The binder covered a surface of an archaeal cob(I)yrinic acid a,c-diamide adenosyltransferase that was built mostly from loops, with a stretch of helix alongside. Aromatic and aliphatic side chains lay there among charged ones, many of them arginines and lysines. The binder was a helical miniprotein of 75 residues.

Target sequence: MTTVHVYTGNGGGKTTAALGVALRSAGWKRKTVFIQFMKGRPTGELKAAKQLAPFLEIKQFGGREFVNLRKPSSADKKRAGKALDYARKALAQKPDLLVLDEANLAAAIGLVGPAEVLALARAAPKKTRIILTGRNAPKEFVAAADFVSEIRDVKRPRAGTKPVKGIEY

Starting binder sequence: MEELMRQLTPDQQRFMRGFMRNLEEAESEKELIEIVRIFADKKLDYADNDNDEIVLQRLASEALERHHRRHHHHQ

Predicted starting complex, target first:
Amino acid sequence: MTTVHVYTGNGGGKTTAALGVALRSAGWKRKTVFIQFMKGRPTGELKAAKQLAPFLEIKQFGGREFVNLRKPSSADKKRAGKALDYARKALAQKPDLLVLDEANLAAAIGLVGPAEVLALARAAPKKTRIILTGRNAPKEFVAAADFVSEIRDVKRPRAGTKPVKGIEY
Amino acid sequence: MEELMRQLTPDQQRFMRGFMRNLEEAESEKELIEIVRIFADKKLDYADNDNDEIVLQRLASEALERHHRRHHHHQ
């Protein structure tokens, strides 16, 4: 199995850390495929990735609704399945990095099976590194990973603190 | 609640209704905490400006208060 990284925890910065690796890799002309589960709106990283083409591709597979965490809809499961299918096809092109953004939460709530994600990692070319991000990483992901990083929410801003777009939101 | 919802786009309204449905279906305090944590993460994708962030957070607070009032009346 290739090298697997898990970025998990309740603090902010999981997606940003993976984007940081992708940015650094693009600087060395390495190809990243960055697949986002549970996201379906324009984001700053989606816009920025266009400037890093062809070294960074970001593709979203989420719907527009807050997913029902207890009983995910068939439509949301289908979107997550399409994200995995896209990832499998992307691996045939042997990217240097595959990021499955929010895959941890998607697996934790049953949008995809943890075994399905790990089977994708086992099928990956040995040269392709994989990063799995999101809160609530399944035990199976943590056990299978070579690196696990936990981002903790140590301090929250006081009420009334205004976030800045592109930085805090 | 209706007033705050009118300030949102249709996409943002759908997001908030999904959150409120999750609160209504929650069966434990642990589930409520998880729903709120995931909401805090996701609202960043749905706030197009500072006002959106404020409105989304106020709606979430009101929905959670209504859930707690129902529990308070039964306890």

All structures and effects on binding described here came from a predictive model, and none was measured in a laboratory. Each candidate was made from the running best and compared with it, and every substitution was in the binder.

The first candidate combined N22Q, I38R and F39L, and the model judged it far less likely to bind. All three original residues had rested against the target's F66. The binder's N22 had also hydrogen-bonded to the backbone of target V67 and L69, while its I38 reached target L69 and L105. No reliable placement was found for the variant. A charged arginine in that hydrophobic cluster was a plausible cause, but the other two changes could also have contributed.

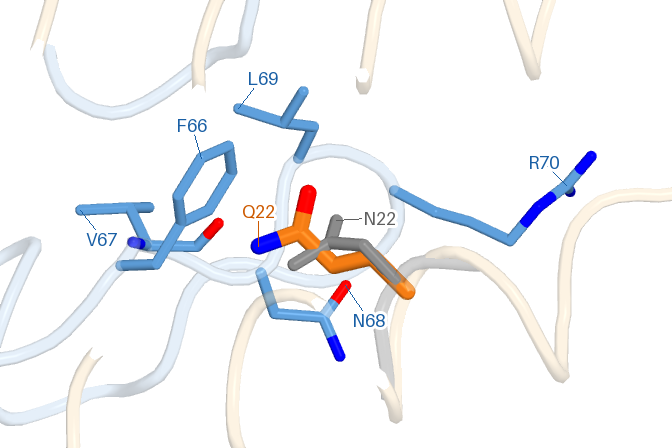
N22Q laid onto the earlier pose near target F66, V67, N68, L69 and R70, with the old side chain gray, the new one orange and target residues blue. These views use one predicted model apiece and draw its polar contacts as dashes; a bond that most other predictions lack is treated as absent in the text.

R37Q left the predicted likelihood of binding about the same. The arginine, on the binder's third helix, had touched target N10 while sitting close to the like charge of target R135. Glutamine gave up the first contact and formed a hydrogen bond with R135. The loss and the gain may have cancelled, and the starting design remained the running best.

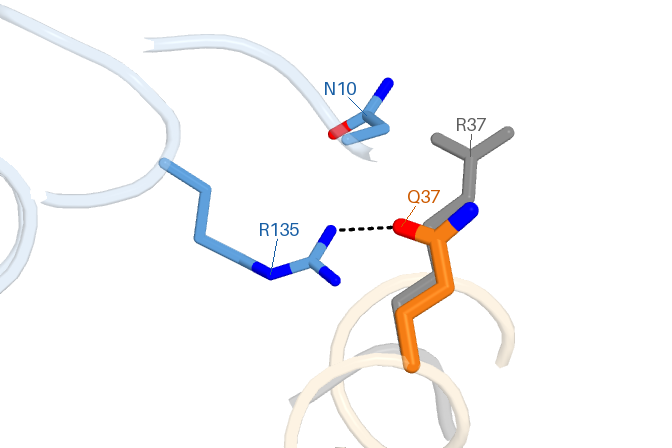
R37Q beside target N10 and R135.

With D11S and D41N together, the binder was less likely to bind, by the model. Its D11 had formed a salt bridge with target R64, and its D41 another with target R135. The neutral replacements only grazed those arginines. Losing two charge pairs offered a reasonable explanation, although their separate costs could not be read from this candidate.

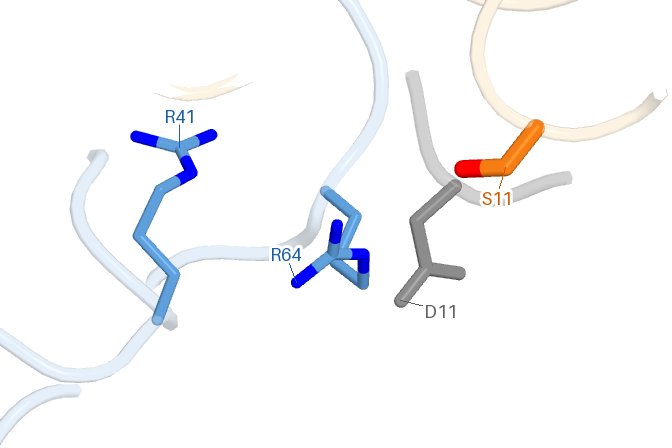
D11S near target R41 and R64.

The pairing of I38V with E53R was more likely to bind in the prediction and became the running best. Valine, one carbon smaller than isoleucine, kept the contacts with target F66, L69 and L105. On the fourth helix, arginine lay against target P163 as glutamate had. Elsewhere, binder I35 came against target F66 and binder R37 against target R135, though binder D41 now sat near the like charge of target E102. The third helix may have settled more closely, but neither substitution could be credited alone.

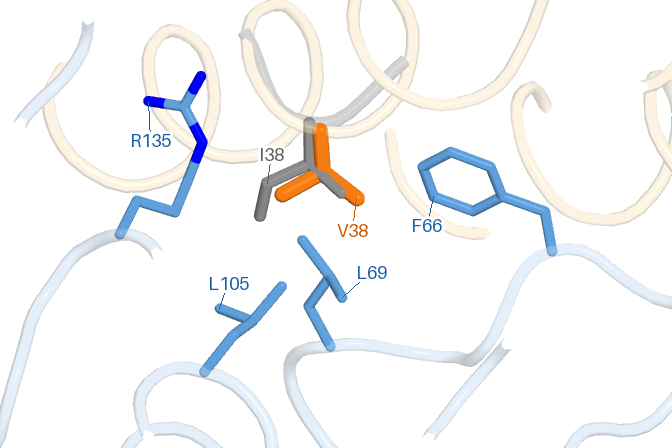
I38V among target F66, L69, L105 and R135.

Y46L made no appreciable difference to the model's assessment and was not kept. The tyrosine, at the end of the third helix, had lain against target R41 and R64 and hydrogen-bonded to the backbone of R64. Leucine retained only the R41 contact, and the backbone hydrogen bond from binder D45 to target R41 also disappeared. These polar contacts evidently counted for little.

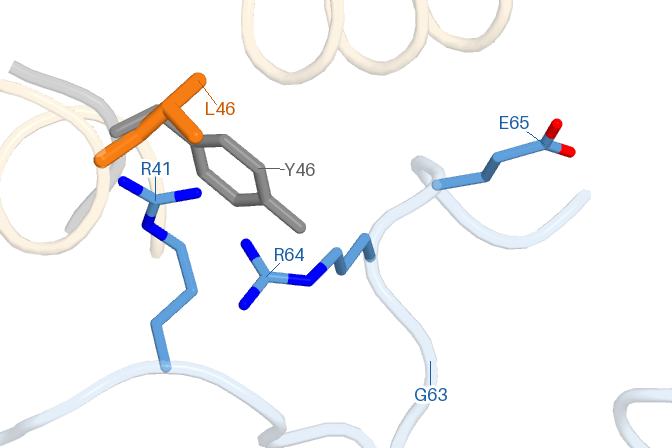
Y46L near target R41, G63, R64 and E65.

After E34L, the model rated the binder more likely to bind. The glutamate, on the third helix, had hydrogen-bonded to target N136. Leucine instead nestled against target L69 and L105, and binder R37 gained a hydrogen bond to target N10. The substitution probably helped by extending the hydrophobic patch beside binder V38, shielding the two target leucines from water. It was carried forward in the new running best.

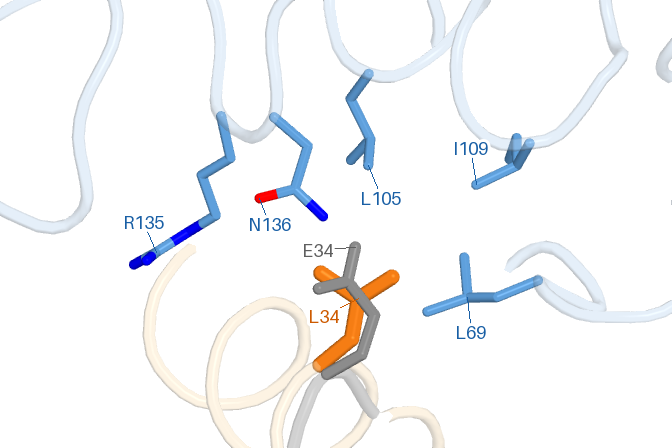
E34L with target L69, L105, I109, R135 and N136.

A candidate bearing G18M and D41I came out far less likely to bind in the model. Glycine on the second helix had scarcely reached target F66, whereas methionine pressed against target F66 and N68. Isoleucine traded the salt bridge with target R135 for contacts with target M38 and E102. The whole binder shifted: its L34 left target L69 for I109 and N136, and its N22 and E25 lost contacts with target N68. The new packing apparently did not repay what it displaced.

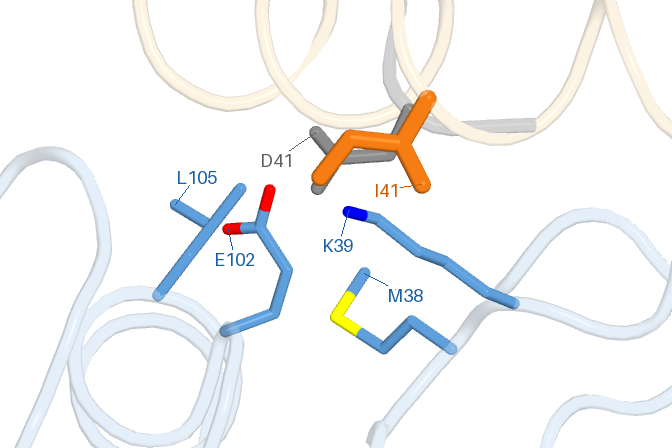
D41I near target M38, K39, E102 and L105, with the old binder laid onto the new pose.

L34R and D41K together made predicted binding far less likely, and the model could not position the binder with confidence. Arginine replaced the leucine that had covered target L69 and L105, while lysine replaced the acidic partner of target R135. A charge against a hydrophobic patch and a repulsion in place of a salt bridge were both credible causes.

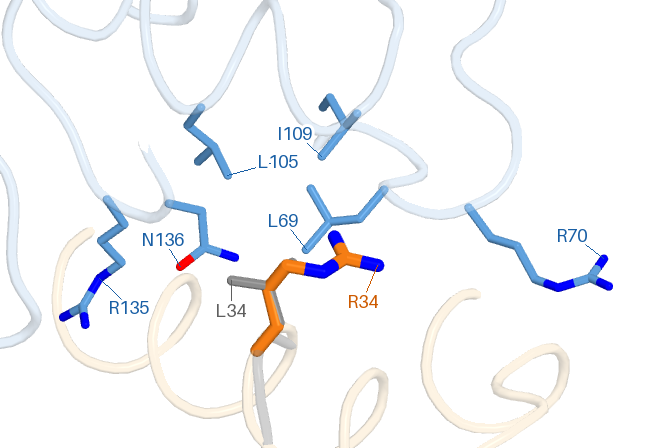
L34R laid onto the earlier pose among target L69, R70, L105, I109, R135 and N136.

The model found the combination of K42Y and D50F less likely to bind. Lysine had hydrogen-bonded to the backbone of target M38; tyrosine instead lay against target M38 and K39 and bonded to target E102. On the fourth helix, phenylalanine touched target K162 but could not preserve the aspartate's salt bridge with it. Binder R14 gained contact with target E65, and binder L44 lost target P163. The rings seemed a poor exchange for the original polar pairings, though either could have been responsible.

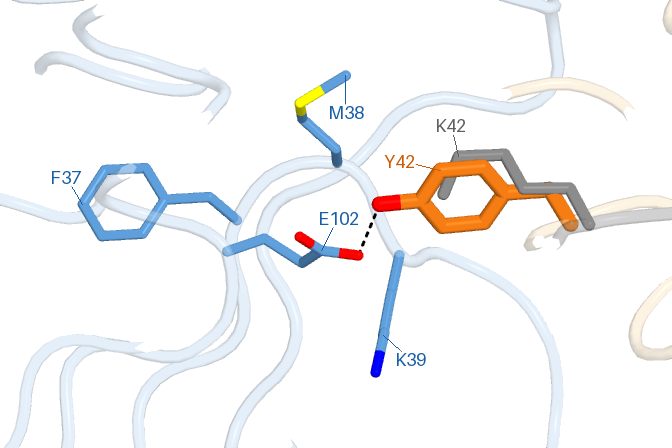
K42Y beside target F37, M38, K39 and E102.

For D11Y, the modelled chance of binding was essentially unchanged. The aspartate, on the second helix, had been forming salt bridges with target R41 and R64, and tyrosine simply lay against R64. An aromatic ring can stack on an arginine, which may have compensated, or the salt bridges may have been worth little. The running best kept its aspartate.

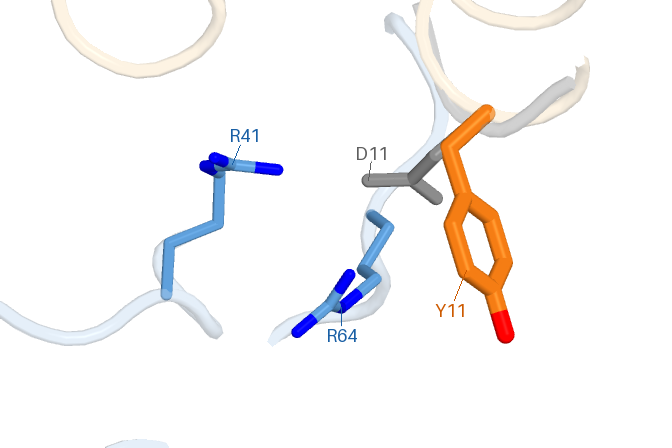
D11Y near target R41 and R64.

When F19M was joined with E27L, the binder became far less likely to bind, according to the model, and had no dependable pose. Its F19 had been one of the rings around target F66. Its E27, in the loop between the second and third helices, had formed a salt bridge with target R70. Flexible methionine may have fitted less well than a flat ring, and leucine could not pair with a charge, but the two effects were not separated.

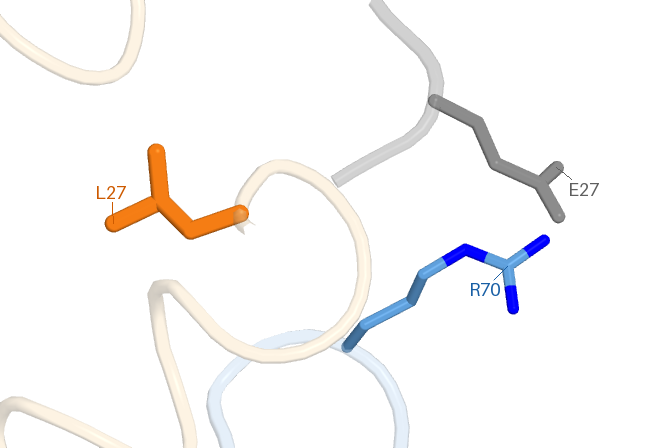
E27L laid onto the earlier pose beside target R70.

G18Y, F19M and R37Y formed a candidate that the model considered far less likely to bind. The first two altered neighbouring binder residues facing target F66, putting a large ring where there had been no side chain and removing the ring next to it. The third replaced an arginine that had hydrogen-bonded to target N10 and touched target R135. The binder's placement was too uncertain to yield new contacts, so crowding around F66 remained only a conjecture.

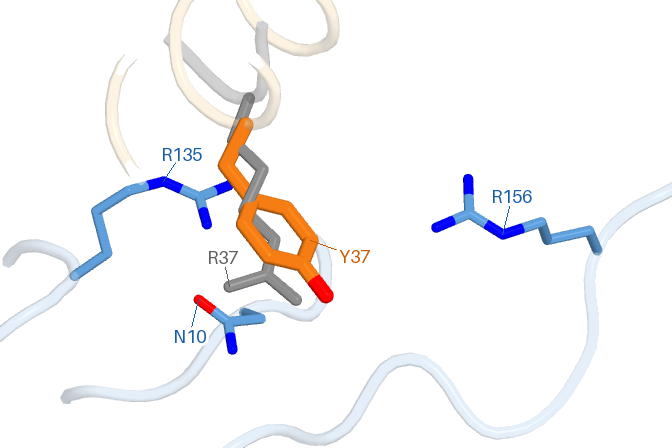
R37Y near target N10, R135 and R156.

R21Q, R37Q and Y46H together raised the predicted likelihood of binding, and all three entered the running best. Binder R21 had made no lasting contact, and its replacement just brushed target N68. Binder Q37 gave up target N10 and hydrogen-bonded to target R135, removing a clash of like charges. Histidine kept the contact with target R41 and lost those with R64. Shedding two positive charges may have suited this arginine-rich surface. However, R37Q alone had been neutral in the starting design, and the contacts did not single out a cause.

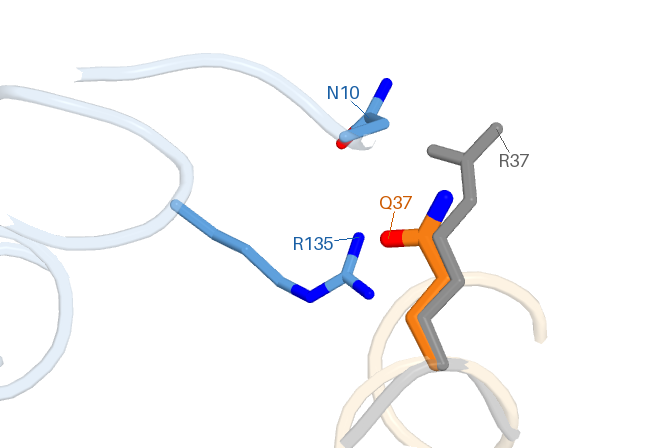
R37Q with target N10 and R135.

N51H produced a binder about as likely to bind as before, by the model. Neither asparagine nor histidine at this position on the fourth helix held a contact with the target, which was consistent with the lack of effect. The substitution was not retained.

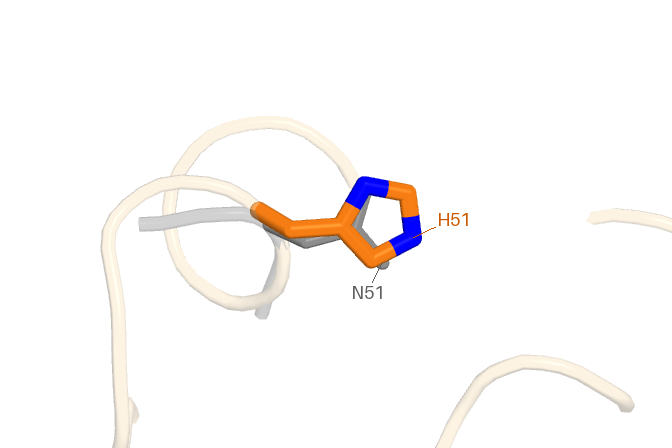
N51H, with no target residue close enough to be drawn.

The set G18R, L34K and D41K left the binder far less likely to bind in the prediction, with no trustworthy arrangement of the two chains. It put positive charge at the glycine near target F66, at the leucine covering target L69 and L105, and at the aspartate paired with target R135. Any could have been damaging. The result echoed the earlier candidate with basic residues at binder positions 34 and 41, again without separating them.

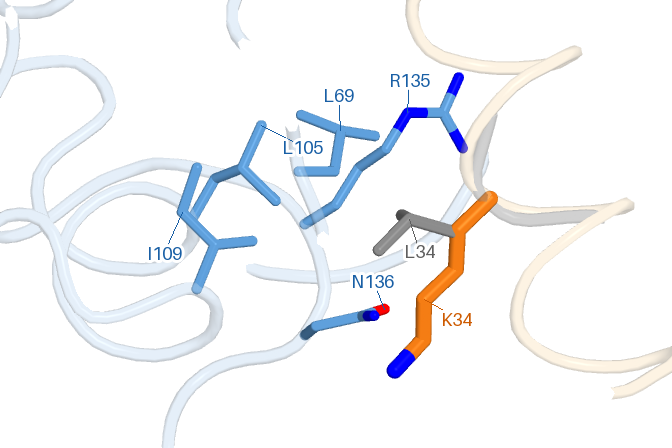
L34K laid onto the earlier pose among target L69, L105, I109, R135 and N136.

With D11N and F19Y, the model's expectation of binding hardly moved, and the running best stood. Asparagine lost the salt bridge to target R64 and made only glancing contact. Tyrosine lay against target F66 as phenylalanine had, and binder V38 picked up contact with target L105. Preserving the ring appeared sufficient at position 19. The tolerance at position 11 also suggested that D41N had been the costlier partner of D11S earlier.

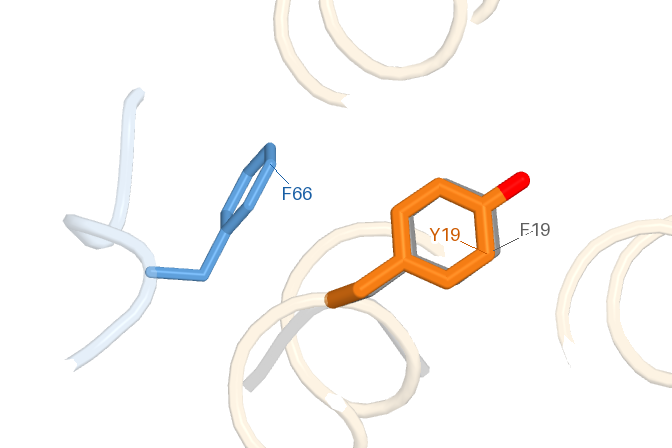
F19Y against target F66.

D45E was likewise neutral for the predicted likelihood of binding and was not adopted. This third-helix residue hydrogen-bonded to target R41 through its own backbone, so a longer side chain could leave the bond intact. Binder D41 no longer sat close to target E102, but that relief brought no evident benefit.

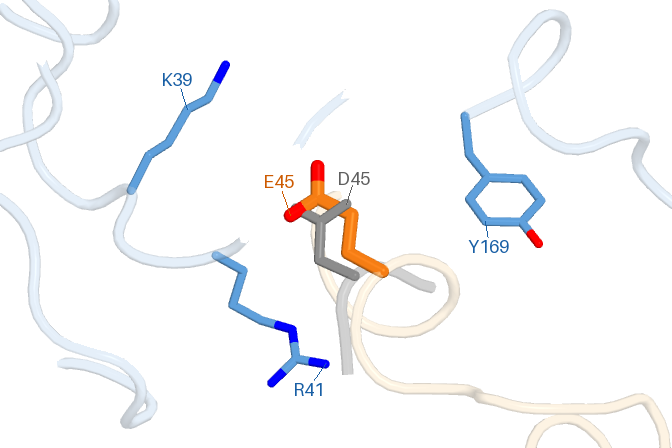
D45E near target K39, R41 and Y169.

Under R66E, the binder was neither more nor less likely to bind, by the model. This position on its fourth helix had no persistent contact with the target as either arginine or glutamate. The charge reversal presumably lay too far from the interface to matter, and it was not kept.

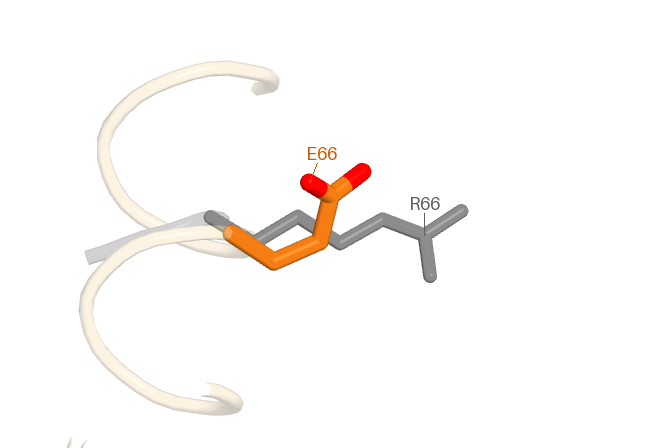
Binder R66E, with no target residue close enough to be drawn.

The best design overall carried R21Q, E34L, R37Q, I38V, Y46H and E53R. By the model, it was far more likely to bind than the starting design, and its interface was predicted with confidence.

Final binder sequence: MEELMRQLTPDQQRFMRGFMQNLEEAESEKELILIVQVFADKKLDHADNDNDRIVLQRLASEALERHHRRHHHHQ

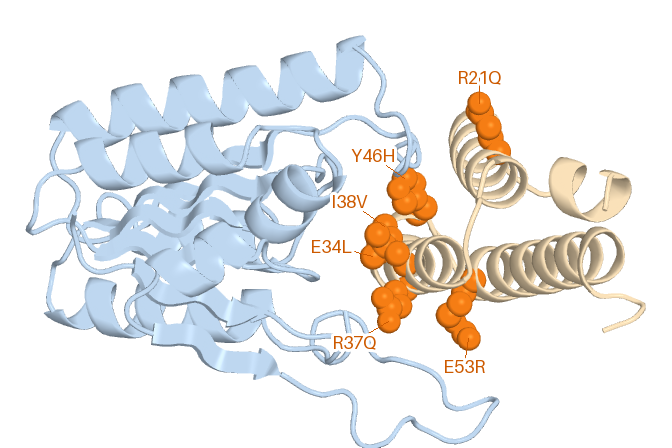
The final complex, with the target pale blue, the binder pale orange and the side chains that differ from the start shown as orange spheres.

The predictions favored a hydrophobic centre built around the target's F66, L69 and L105. Binder F15, F19, I35, V38 and F39 surrounded F66, with either phenylalanine or tyrosine acceptable at position 19. Leucine at binder position 34 covered L69 and L105 and was the only substitution that improved the prediction on its own. A second packed region placed binder L44 and R53 against target P163, with L44 also touching target Y169.

Around this centre, the favored design met the target's positive charges with acids: binder E27 and E31 for target R70, D41 for target R135, D48 for target R41 and D50 for target K162. Neutral glutamine at binder position 37 offered R135 a hydrogen bond, and binder N22 and E25 bonded to the target loop from V67 to L69. Binder positions 11, 45, 46, 51 and 66 tolerated the alternatives tried singly.

The model disfavored candidates that put positive charge at binder positions 34 or 38, enlarged G18, removed the ring at 19 or replaced D41. Those changes always came with others, so their individual costs remained uncertain. Taken together, the predictions favored compact nonpolar side chains against the target's leucines, aromatic rings around its F66, and acidic or neutral polar partners along its basic rim.